# Substitutions in an antibody Fv against an M48 family peptidase

The target is an M48 family peptidase from the TACK group, possibly a single domain of it.

Target sequence: MKEIRAVLDELKKELGMERRIRVELREMKVKAASVSIKKGVIRLNRYIVSNSEEKCIRYLILHELAHLKLGSTIHGDEFYKVIYSVMDRNDVEDAERRIVKSLMKLNGLSPF

Starting Fv, numbered sequentially along each chain: VH: QVQLQHSGGGLEQPGGSLRISCAASGFDVSFYAMSWVRQAPGKGLQWVSTISASRGTTHYADSVRGRFTVSRDTSKNMVYLQMNSLRVEDTALYYCVKNTLTPRFWGQGTLVTVSS VL: DIQMTQSPATLSVSPGETVTLSCRASQSVRFFLAWYRHKAGQAPMILVSGGTDLASGAPARFSGSGYGTEFTLTITSLQSEDFAVYYCLQTYSRPWTFGQGTKVEVK

The predicted pose of the binder on its target:
Amino acid sequence: MKEIRAVLDELKKELGMERRIRVELREMKVKAASVSIKKGVIRLNRYIVSNSEEKCIRYLILHELAHLKLGSTIHGDEFYKVIYSVMDRNDVEDAERRIVKSLMKLNGLSPF
Amino acid sequence: QVQLQHSGGGLEQPGGSLRISCAASGFDVSFYAMSWVRQAPGKGLQWVSTISASRGTTHYADSVRGRFTVSRDTSKNMVYLQMNSLRVEDTALYYCVKNTLTPRFWGQGTLVTVSS
Amino acid sequence: DIQMTQSPATLSVSPGETVTLSCRASQSVRFFLAWYRHKAGQAPMILVSGGTDLASGAPARFSGSGYGTEFTLTITSLQSEDFAVYYCLQTYSRPWTFGQGTKVEVK
């Protein structure tokens, strides 16, 4: 949790965000993360956090921060401009693939 | 405060080899894509190579593929460009850059000269 | 490969003027377009990213517009440090390609 807070604070600085944001670890089945825009709460999948490299966890936090920054859950061009302002597109795609594989494993599915 | 400090430039003969280096401070190179961009005398800017944060995947411009290798040493927070089979047209000022959507934070560059 | 064409090649202007530089891509690069100012003896400085977004640390007199294939950089009230070469760069598709540059010089 202290490591997750450190990543959050670093990413908030990179995005120029000063809003108070809470991070919670939750039991989740189908989502890797979620956000309450109104409450300023990021929820991370406990299994994914426990079984993923820091690079993937950074991406999850960044993903939900982008929704908070924009005030929207839409994945349009403006959303990806925020994401790519911090992470290279190739690294984003790799993190997404690895998170999908981890979600499949959580649900007892083969990644293929 | 991102800083990128260059070293290792110099003069080589065609067919020779040279390694140039970039020391990063203010961020961890293991989490960011890093690129090399060059400018030949009297010419514009040219992208040379990129190393991704994930898995260290590398990409190269056609003019250098097979001759140049980009790498990093995360324990020293360093990025390297190994240049082999050098040609006169590789003569340029080489910039190390921290990469996001685009090359965003640039070092001051190091000069590589290839001549007989 | 995506070709980036800048116009004009050279622009002769006086300090305090407002100028617009153009960059055309041979195919759509969406918002994957950046502008740089490059003064001799210095590293390139990013001015605009994402086609339209002023980069942190770039002077407010710079603005970018465009999407897809047509992009412009506008400089209001040119300062002495703005007499330099300007490059656009697409990062939509590898190889990443710069335009050939626009030289802005004092009249």
């Amino acid at each position: 949790m202290k490591e997750i807070r450190a990543v959050l604070d670093e990413l908030k600085k990179e995005l120029g965000m000063e809003r108070r944001i809470r991070v919670e670890l939750r039991e989740m089945k189908v989502k890797a993360a979620s956000v309450s825009i109104k409450k300023g709460v990021i929820r991370l999948n406990r299994y994914i956090v426990s079984n993923s490299e820091e690079k993937c966890i950074r991406y999850l936090i960044l993903h939900e921060l982008a929704h908070l920054k924009l005030g929207s859950t839409i994945h349009g061009d403006e959303f990806y401009k925020v994401i790519y302002s911090v992470m290279d597109r190739n690294d984003v795609e790799d993190a997404e693939r690895r998170i999908v594989k981890s979600l499949m494993k959580l649900n007892g599915l083969s990644p293929f | 405060q991102v800083q990128l400090q260059h070293s290792g430039g110099g003069l080589e003969q065609p067919g020779g080899s040279l390694r140039i280096s970039c020391a990063a401070s203010g961020f961890d190179v293991s989490f960011y894509a890093m690129s090399w961009v060059r400018q030949a005398p009297g010419k514009g800017l040219q992208w040379v190579s990129t190393i991704s944060a994930s898995r260290g995947t590398t990409h190269y411009a056609d003019s250098v593929r097979g001759r140049f290798t980009v790498s990093r040493d995360t324990s020293k927070n360093m990025v390297y460009l190994q240049m082999n089979s050098l040609r006169v047209e590789d003569t340029a000022l080489y910039y190390c850059v921290k990469n996001t959507l685009t090359p965003r934070f640039w070092g001051q560059g190091t000069l590589v000269t290839v001549s007989s | 490969d995506i070709q980036m064409t800048q116009s004009p090649a050279t622009l002769s202007v006086s300090p305090g003027e407002t100028v617009t530089l153009s960059c055309r891509a041979s195919q759509s690069v969406r918002f994957f377009l950046a502008w740089y100012r490059h003064k001799a003896g210095q590293a390139p400085m990013i001015l605009v990213s994402g086609g339209t977004d002023l980069a942190s640390g770039a002077p407010a007199r710079f603005s970018g517009s465009g999407y897809g294939t047509e992009f412009t950089l506008t400089i209001t009230s040119l300062q002495s440090e703005d007499f330099a070469v300007y490059y656009c760069l697409q990062t939509y598709s590898r190889p990443w390609t710069f335009g050939q540059g626009t030289k802005v010089e004092v009249k």

All structures and changes in binding here are computed predictions, not measurements.

## Round 1: VL Phe31Gly

VL Phe31 in CDR-L1 lies against target Asp77, Lys81 and Tyr84. Replacing it with glycine is predicted to destabilize the complex severely, so the starting design remains the incumbent. The variant cannot be placed reliably on the target. The ring probably provides important packing along this helix, which glycine cannot supply.

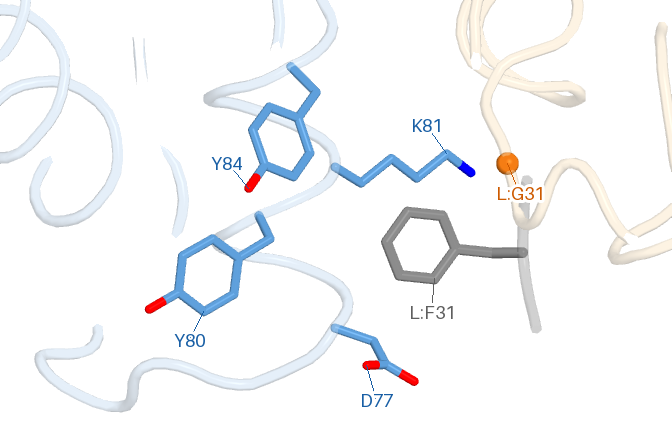
VL Phe31Gly, with the old side chain in gray, the new residue in orange, and target Asp77, Tyr80, Lys81 and Tyr84 in blue. Only one of the repeated predictions is pictured each time, with dashes for its possible hydrogen bonds; the description keeps to bonds found in a majority of the models.

## Round 2: VL Thr52Glu

VL Thr52 in CDR-L2 hydrogen-bonds to target Lys81. Glutamate leaves predicted binding about the same and is not kept. It forms no lasting contact, despite the lysine's opposite charge, while VH Tyr32 gains packing against target Glu14. The threonine's hydrogen bond appears dispensable.

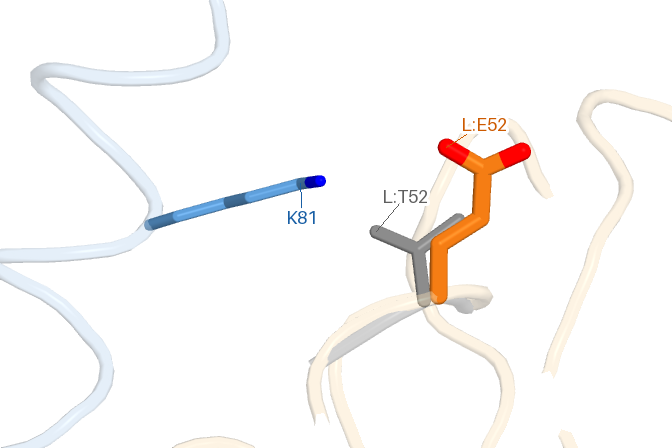
VL Thr52Glu beside target Lys81.

## Round 3: VH Phe31Leu

VH Phe31 in CDR-H1 rests against target Glu54, Lys55 and Arg58. With leucine, predicted stability is essentially unchanged, and the incumbent stays. The smaller side chain only grazes target Lys55 and Arg58, and VL Phe31 loses its packing with target Tyr84. The VH ring seems to contribute less than its contacts suggest.

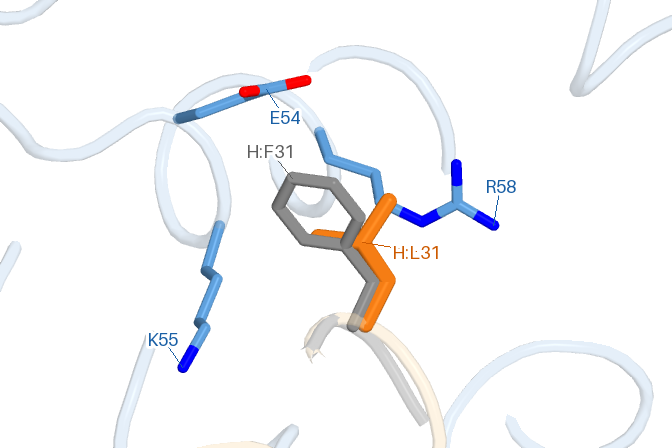
VH Phe31Leu with target Glu54, Lys55 and Arg58.

## Round 4: VH Phe31Asn/Tyr32His

The same phenylalanine changes along with its neighbor VH Tyr32, which hydrogen-bonds to target Glu14 and Arg58. The pair is predicted to be neutral and is dropped.

VH Asn31 brushes target Glu10 and Lys55, and VH His32 makes only light contact with target Glu10, Glu14, Arg58 and Val86. Packing also lapses between VH Ser54 and target Asp94, and between VH Thr100 and target Val86. The contacts do not explain why these losses are tolerated.

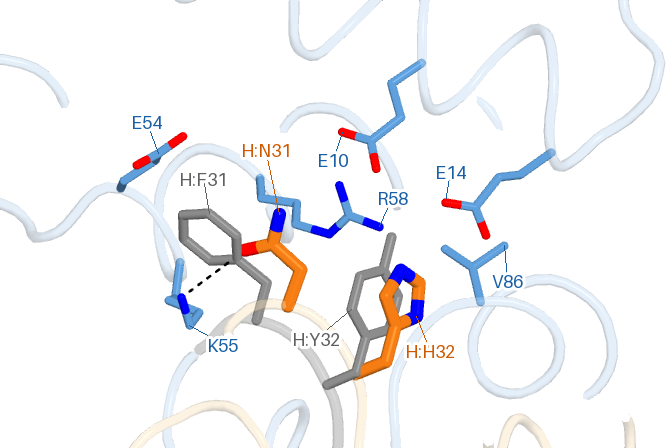
VH Phe31Asn/Tyr32His with target Glu10, Glu14, Glu54, Lys55, Arg58 and Val86.

## Round 5: VH Arg55Glu

VH Arg55 in CDR-H2 forms a salt bridge with target Asp94 but also sits near target Arg97 and Arg98. Reversing its charge is predicted to stabilize the complex, and this variant becomes the incumbent.

VH Glu55 now pairs with target Arg98. Elsewhere, VH Tyr32 gains packing against target Val86, and framework VH Arg72 is no longer close to target Lys55. Keeping a salt bridge while easing repulsion between positive charges plausibly helps in this design.

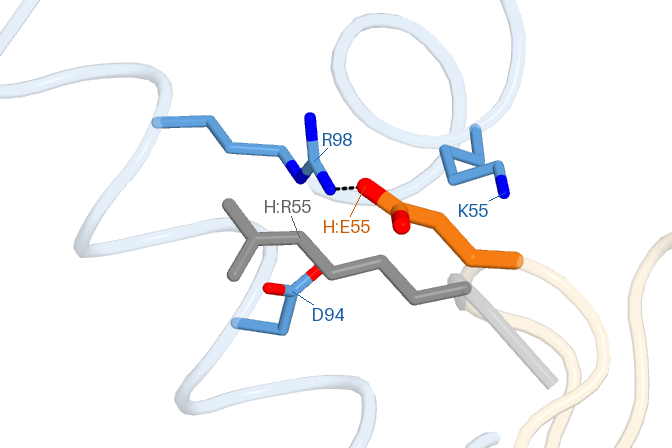
VH Arg55Glu with target Lys55, Asp94 and Arg98.

## Round 6: VL Phe32Asn

VL Phe32 in CDR-L1 sits against target Tyr84 and Arg89. Asparagine brings a predicted loss and is discarded. It has no persistent partner, and VH Tyr32 loses its contact with target Val86. A short amide probably cannot replace the broad face that a ring offers to tyrosine and arginine.

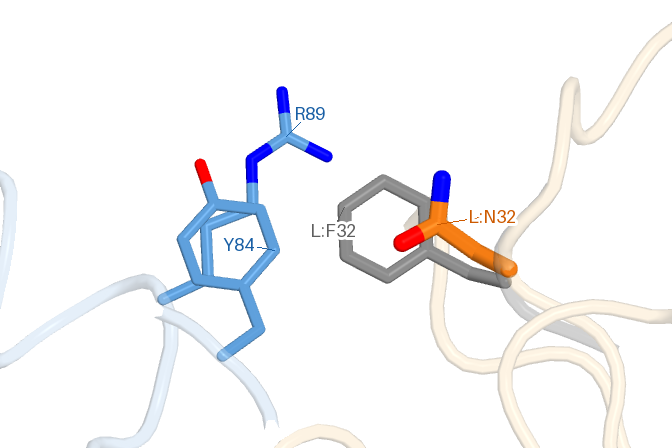
VL Phe32Asn with target Tyr84 and Arg89.

## Round 7: VL Asp53Glu/Arg94Met

VL Asp53 in CDR-L2 forms a salt bridge with target Lys81, close to the like-charged Glu78. VL Arg94 in CDR-L3 leans on target Asn90. Together the substitutions are predicted to destabilize the complex, so neither is kept.

VL Glu53 retains both the bridge and the repulsive neighbor, VL Met94 makes no regular contact, and VH Tyr32 separates from target Val86. Lost packing may be responsible, but the two substitutions' effects cannot be separated.

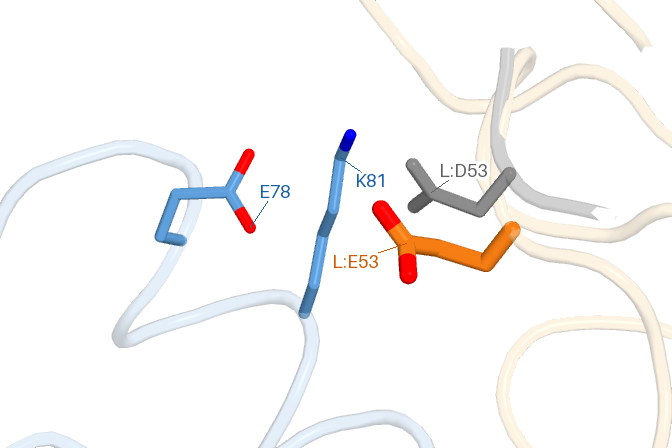
VL Asp53Glu with target Glu78 and Lys81.

## Round 8: VH Ser30Arg

VH Ser30 in CDR-H1 has no consistent contact with the target. Arginine makes no appreciable predicted difference, and the incumbent holds. It finds no partner either, although VH Tyr32 gains a hydrogen bond to target Glu10. The added charge probably stays in solvent.

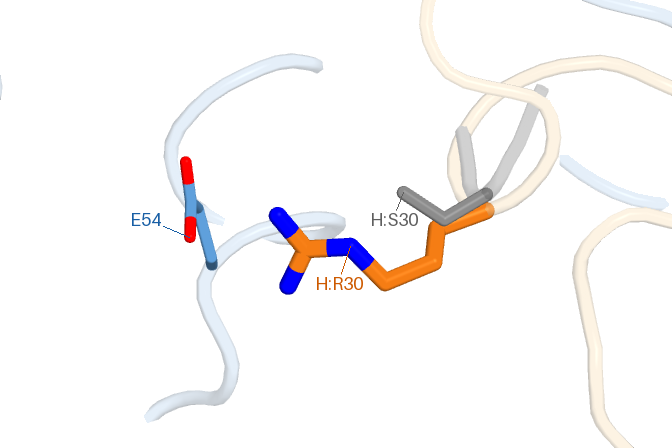
VH Ser30Arg with target Glu54.

## Round 9: VL Pro95Ser

VL Pro95 in CDR-L3 makes no sustained contact with the target. Serine yields a predicted gain and is carried into the new incumbent. It does not engage the target itself, but the adjacent VL Arg94 gains a hydrogen bond to target Asn90. Proline restricts the backbone, so removing it may let the loop present that arginine better.

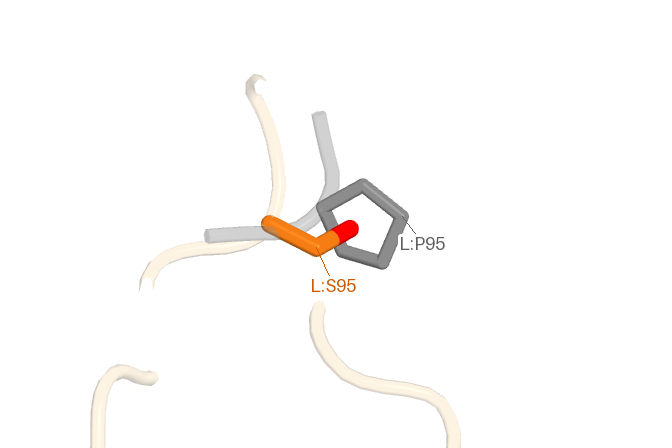
VL Pro95Ser, with no target residue close enough to draw.

## Round 10: VH Phe31Asn/VL Phe31Arg

VH Phe31 contacts target Glu54, Lys55 and Arg58, while VL Phe31 now covers target Asp77, Tyr80, Lys81 and Tyr84. Replacing both produces a large predicted loss, and the incumbent stands.

No trustworthy binding arrangement emerges. Round 1 makes the VL substitution the likelier cause, especially as VH Asn31 is tolerated within the pair in round 4, but this round does not isolate it.

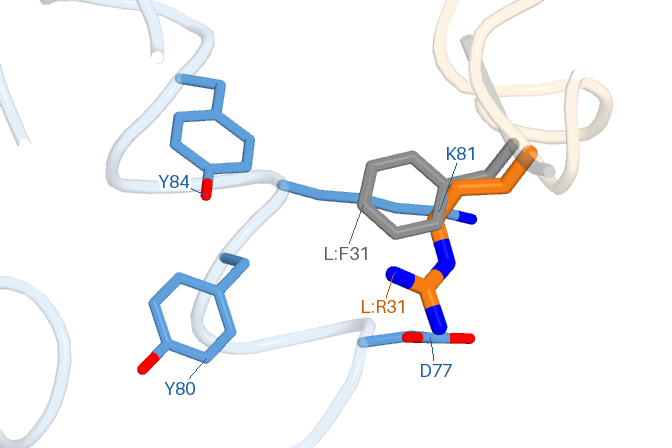
VL Phe31Arg laid onto the earlier design's pose, with target Asp77, Tyr80, Lys81 and Tyr84.

## Round 11: VH Ser30Arg

VH Ser30, still without a target partner, changes to arginine again, now alongside VL Ser95. Predicted binding is level with the incumbent's, so serine stays. The arginine again forms no lasting interaction, consistent with a position outside the working interface.

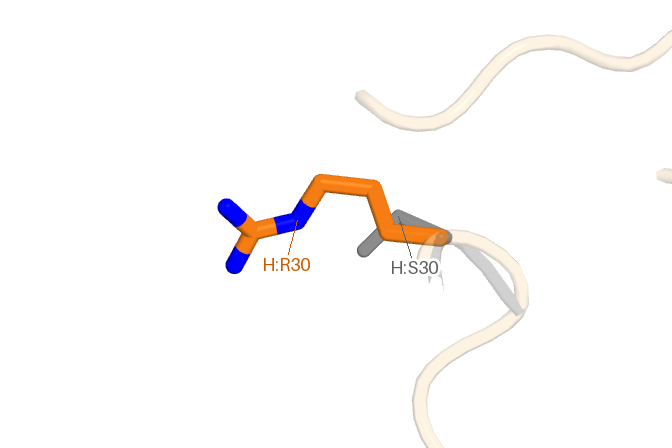
VH Ser30Arg, with no target residue near enough to show.

## Round 12: VH Phe31His/Thr100Ser

VH Phe31 lies against target Glu54, Lys55 and Arg58, and VH Thr100 in CDR-H3 against target Ser85 and Val86. The prediction shows little net change, and the pair is not adopted.

VH His31 hydrogen-bonds to target Glu10 and Arg58 and rests against the latter. VH Ser100 keeps only target Ser85, and VH Tyr32 also loses target Val86. VL Tyr92 loses packing with target Arg89, and VL Arg94 its hydrogen bond to target Asn90. The new polar contacts may offset these losses.

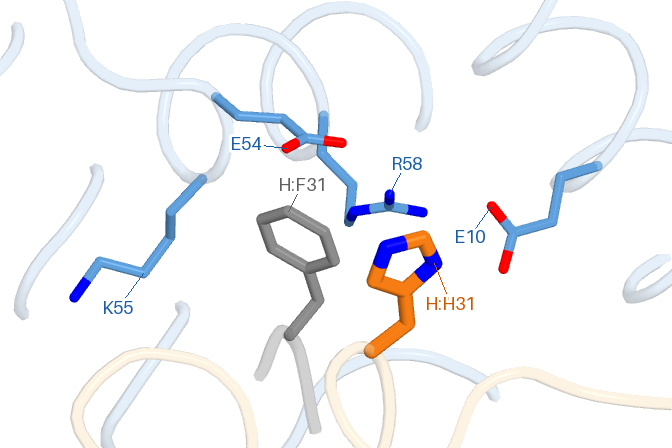
VH Phe31His with target Glu10, Glu54, Lys55 and Arg58.

## Round 13: VH Thr102Gly/Pro103Val

In CDR-H3, VH Thr102 only skims target Ser85, and VH Pro103 has no regular target contact. The double substitution is predicted to stabilize the complex and becomes the incumbent.

Neither new residue holds on to the target, but VH Asn99 now settles against target Asp88. Adding glycine and removing proline both free the backbone, which may let the loop fit better. Neither substitution can be credited alone.

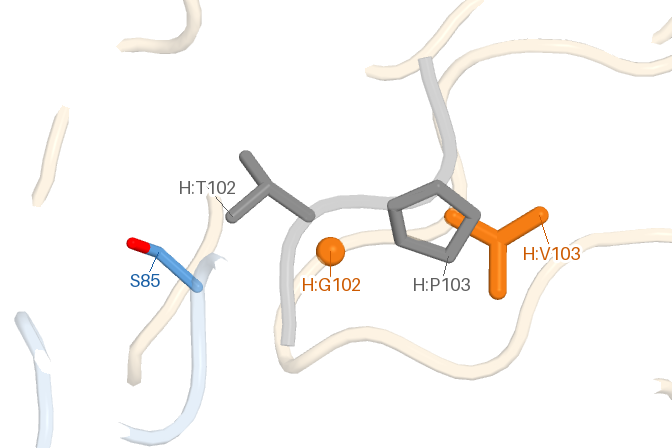
VH Thr102Gly/Pro103Val with target Ser85.

## Round 14: VH Leu101Tyr

VH Leu101 in CDR-H3 nestles against target Lys81 and Tyr84, and its backbone hydrogen-bonds to that of Tyr84. Tyrosine is predicted to destabilize the complex greatly and is rejected.

It preserves those contacts and adds target Ser85. However, VH Asn99 loses target Asp88, and VL Thr52 loses its bond to target Lys81. The larger ring probably disturbs the surrounding fit.

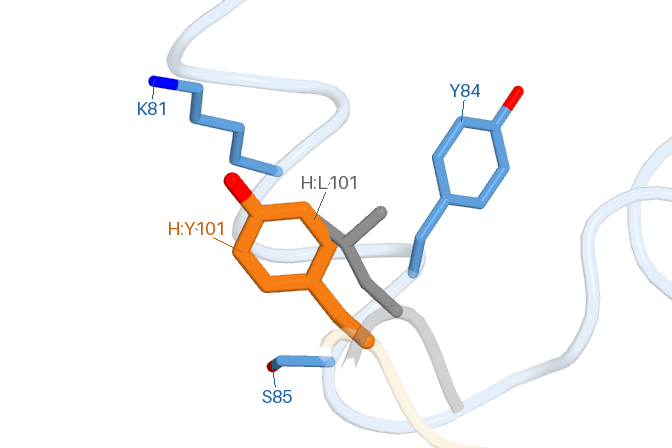
VH Leu101Tyr with target Lys81, Tyr84 and Ser85.

## Round 15: VL Gly50Tyr

VL Gly50 in CDR-L2 hydrogen-bonds through its backbone to target Lys81. A large predicted loss follows the change to tyrosine, so glycine stays.

VL Tyr50 presses against target Lys81 and Ser85 and hydrogen-bonds to the latter's backbone. Meanwhile, VH Leu101 and VL Thr52 lose their contacts with target Lys81, and VH Asn99 loses target Asp88. The ring seems to intrude where glycine allows a close approach.

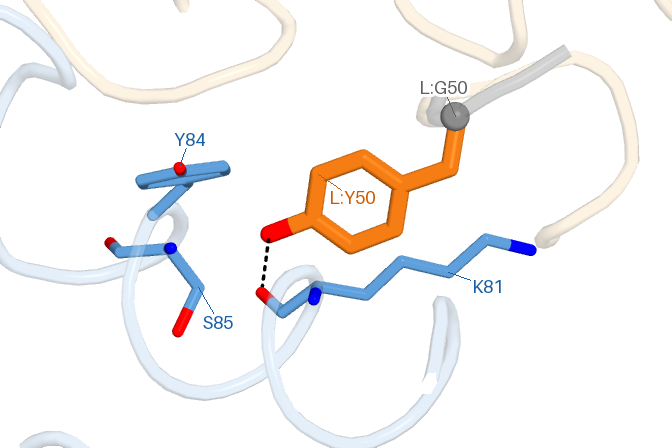
VL Gly50Tyr with target Lys81, Tyr84 and Ser85.

## Round 16: VH Glu55Arg

VH Glu55, salt-bridged to target Arg98, reverts to arginine. Predicted stability stays about the same, and the incumbent keeps glutamate.

VH Arg55 sits near target Arg98 with no bridge, while VH Tyr32 gains packing against target Glu14. The contacts do not clearly explain the contrast with round 5. Glutamate's advantage may depend on the other loops, which have since changed.

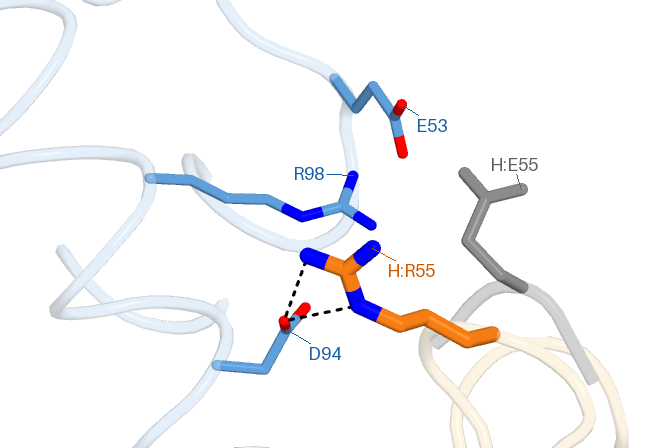
VH Glu55Arg with target Glu53, Asp94 and Arg98.

## Round 17: VH Leu101Val

VH Leu101, in contact with target Lys81 and Tyr84, now becomes the smaller valine. The predicted loss is large, and leucine is retained.

Valine keeps the packing and backbone bond with target Tyr84 but no longer reaches Lys81, and VH Asn99 loses target Asp88. Together with round 14, this suggests a site that is selective for size and shape.

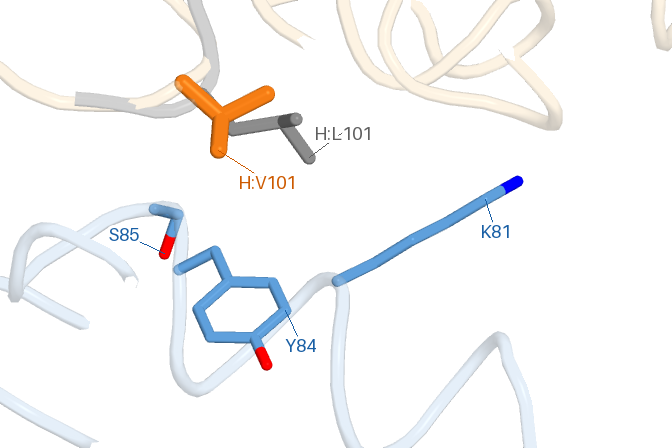
VH Leu101Val with target Lys81, Tyr84 and Ser85.

## Round 18: VH Ala33Tyr

VH Ala33 in CDR-H1 abuts target Asp88. Tyrosine is predicted to destabilize the complex sharply and is not kept.

It hydrogen-bonds to target Asp88 and lies against both Asp88 and Asp91. However, the hydrogen bonds from VH Ala53 to target Asp91 and from VH Ser54 to target Asp94 disappear, as does the packing of VH Asn99 with target Asp88. Its bulk probably displaces the neighboring loops.

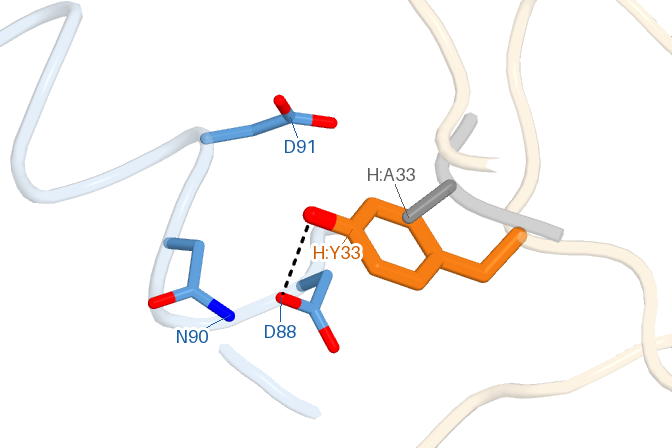
VH Ala33Tyr with target Asp88, Asn90 and Asp91.

## The final design and what the predictions favor

The best design is the incumbent from round 13, carrying VH Arg55Glu/Thr102Gly/Pro103Val and VL Pro95Ser. It shows a large predicted gain over the start, with a confidently modelled interface.

Final sequence: VH: QVQLQHSGGGLEQPGGSLRISCAASGFDVSFYAMSWVRQAPGKGLQWVSTISASEGTTHYADSVRGRFTVSRDTSKNMVYLQMNSLRVEDTALYYCVKNTLGVRFWGQGTLVTVSS VL: DIQMTQSPATLSVSPGETVTLSCRASQSVRFFLAWYRHKAGQAPMILVSGGTDLASGAPARFSGSGYGTEFTLTITSLQSEDFAVYYCLQTYSRSWTFGQGTKVEVK

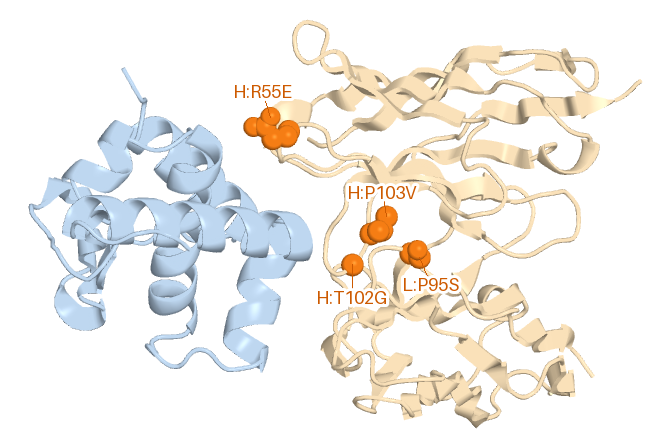
The whole final complex, with the target in pale blue, the binder in pale orange, and side chains that differ from the start as orange spheres.

The predictions favor a close hydrophobic fit around target Lys81 and Tyr84. That fit appears to rest on aromatic rings at VL 31 and VL 32, and on leucine at VH 101 rather than tyrosine or valine. They also favor keeping VL Gly50 and VH Ala33 small, since tyrosine at either position makes new contacts at the expense of established ones.

Glutamate at VH 55 suits target Arg98, although its predicted benefit depends on context. VH 30, VH 31 and VL 52 look comparatively tolerant.

The remaining predicted gains come from replacing loop residues that hardly meet the target, prolines included, perhaps by helping VL Arg94 engage target Asn90 and VH Asn99 reach target Asp88. Overall, the predictions favor adjusting the loops around an intact core, and disfavor stripping the CDR-L1 rings or adding bulk where the surfaces already meet closely.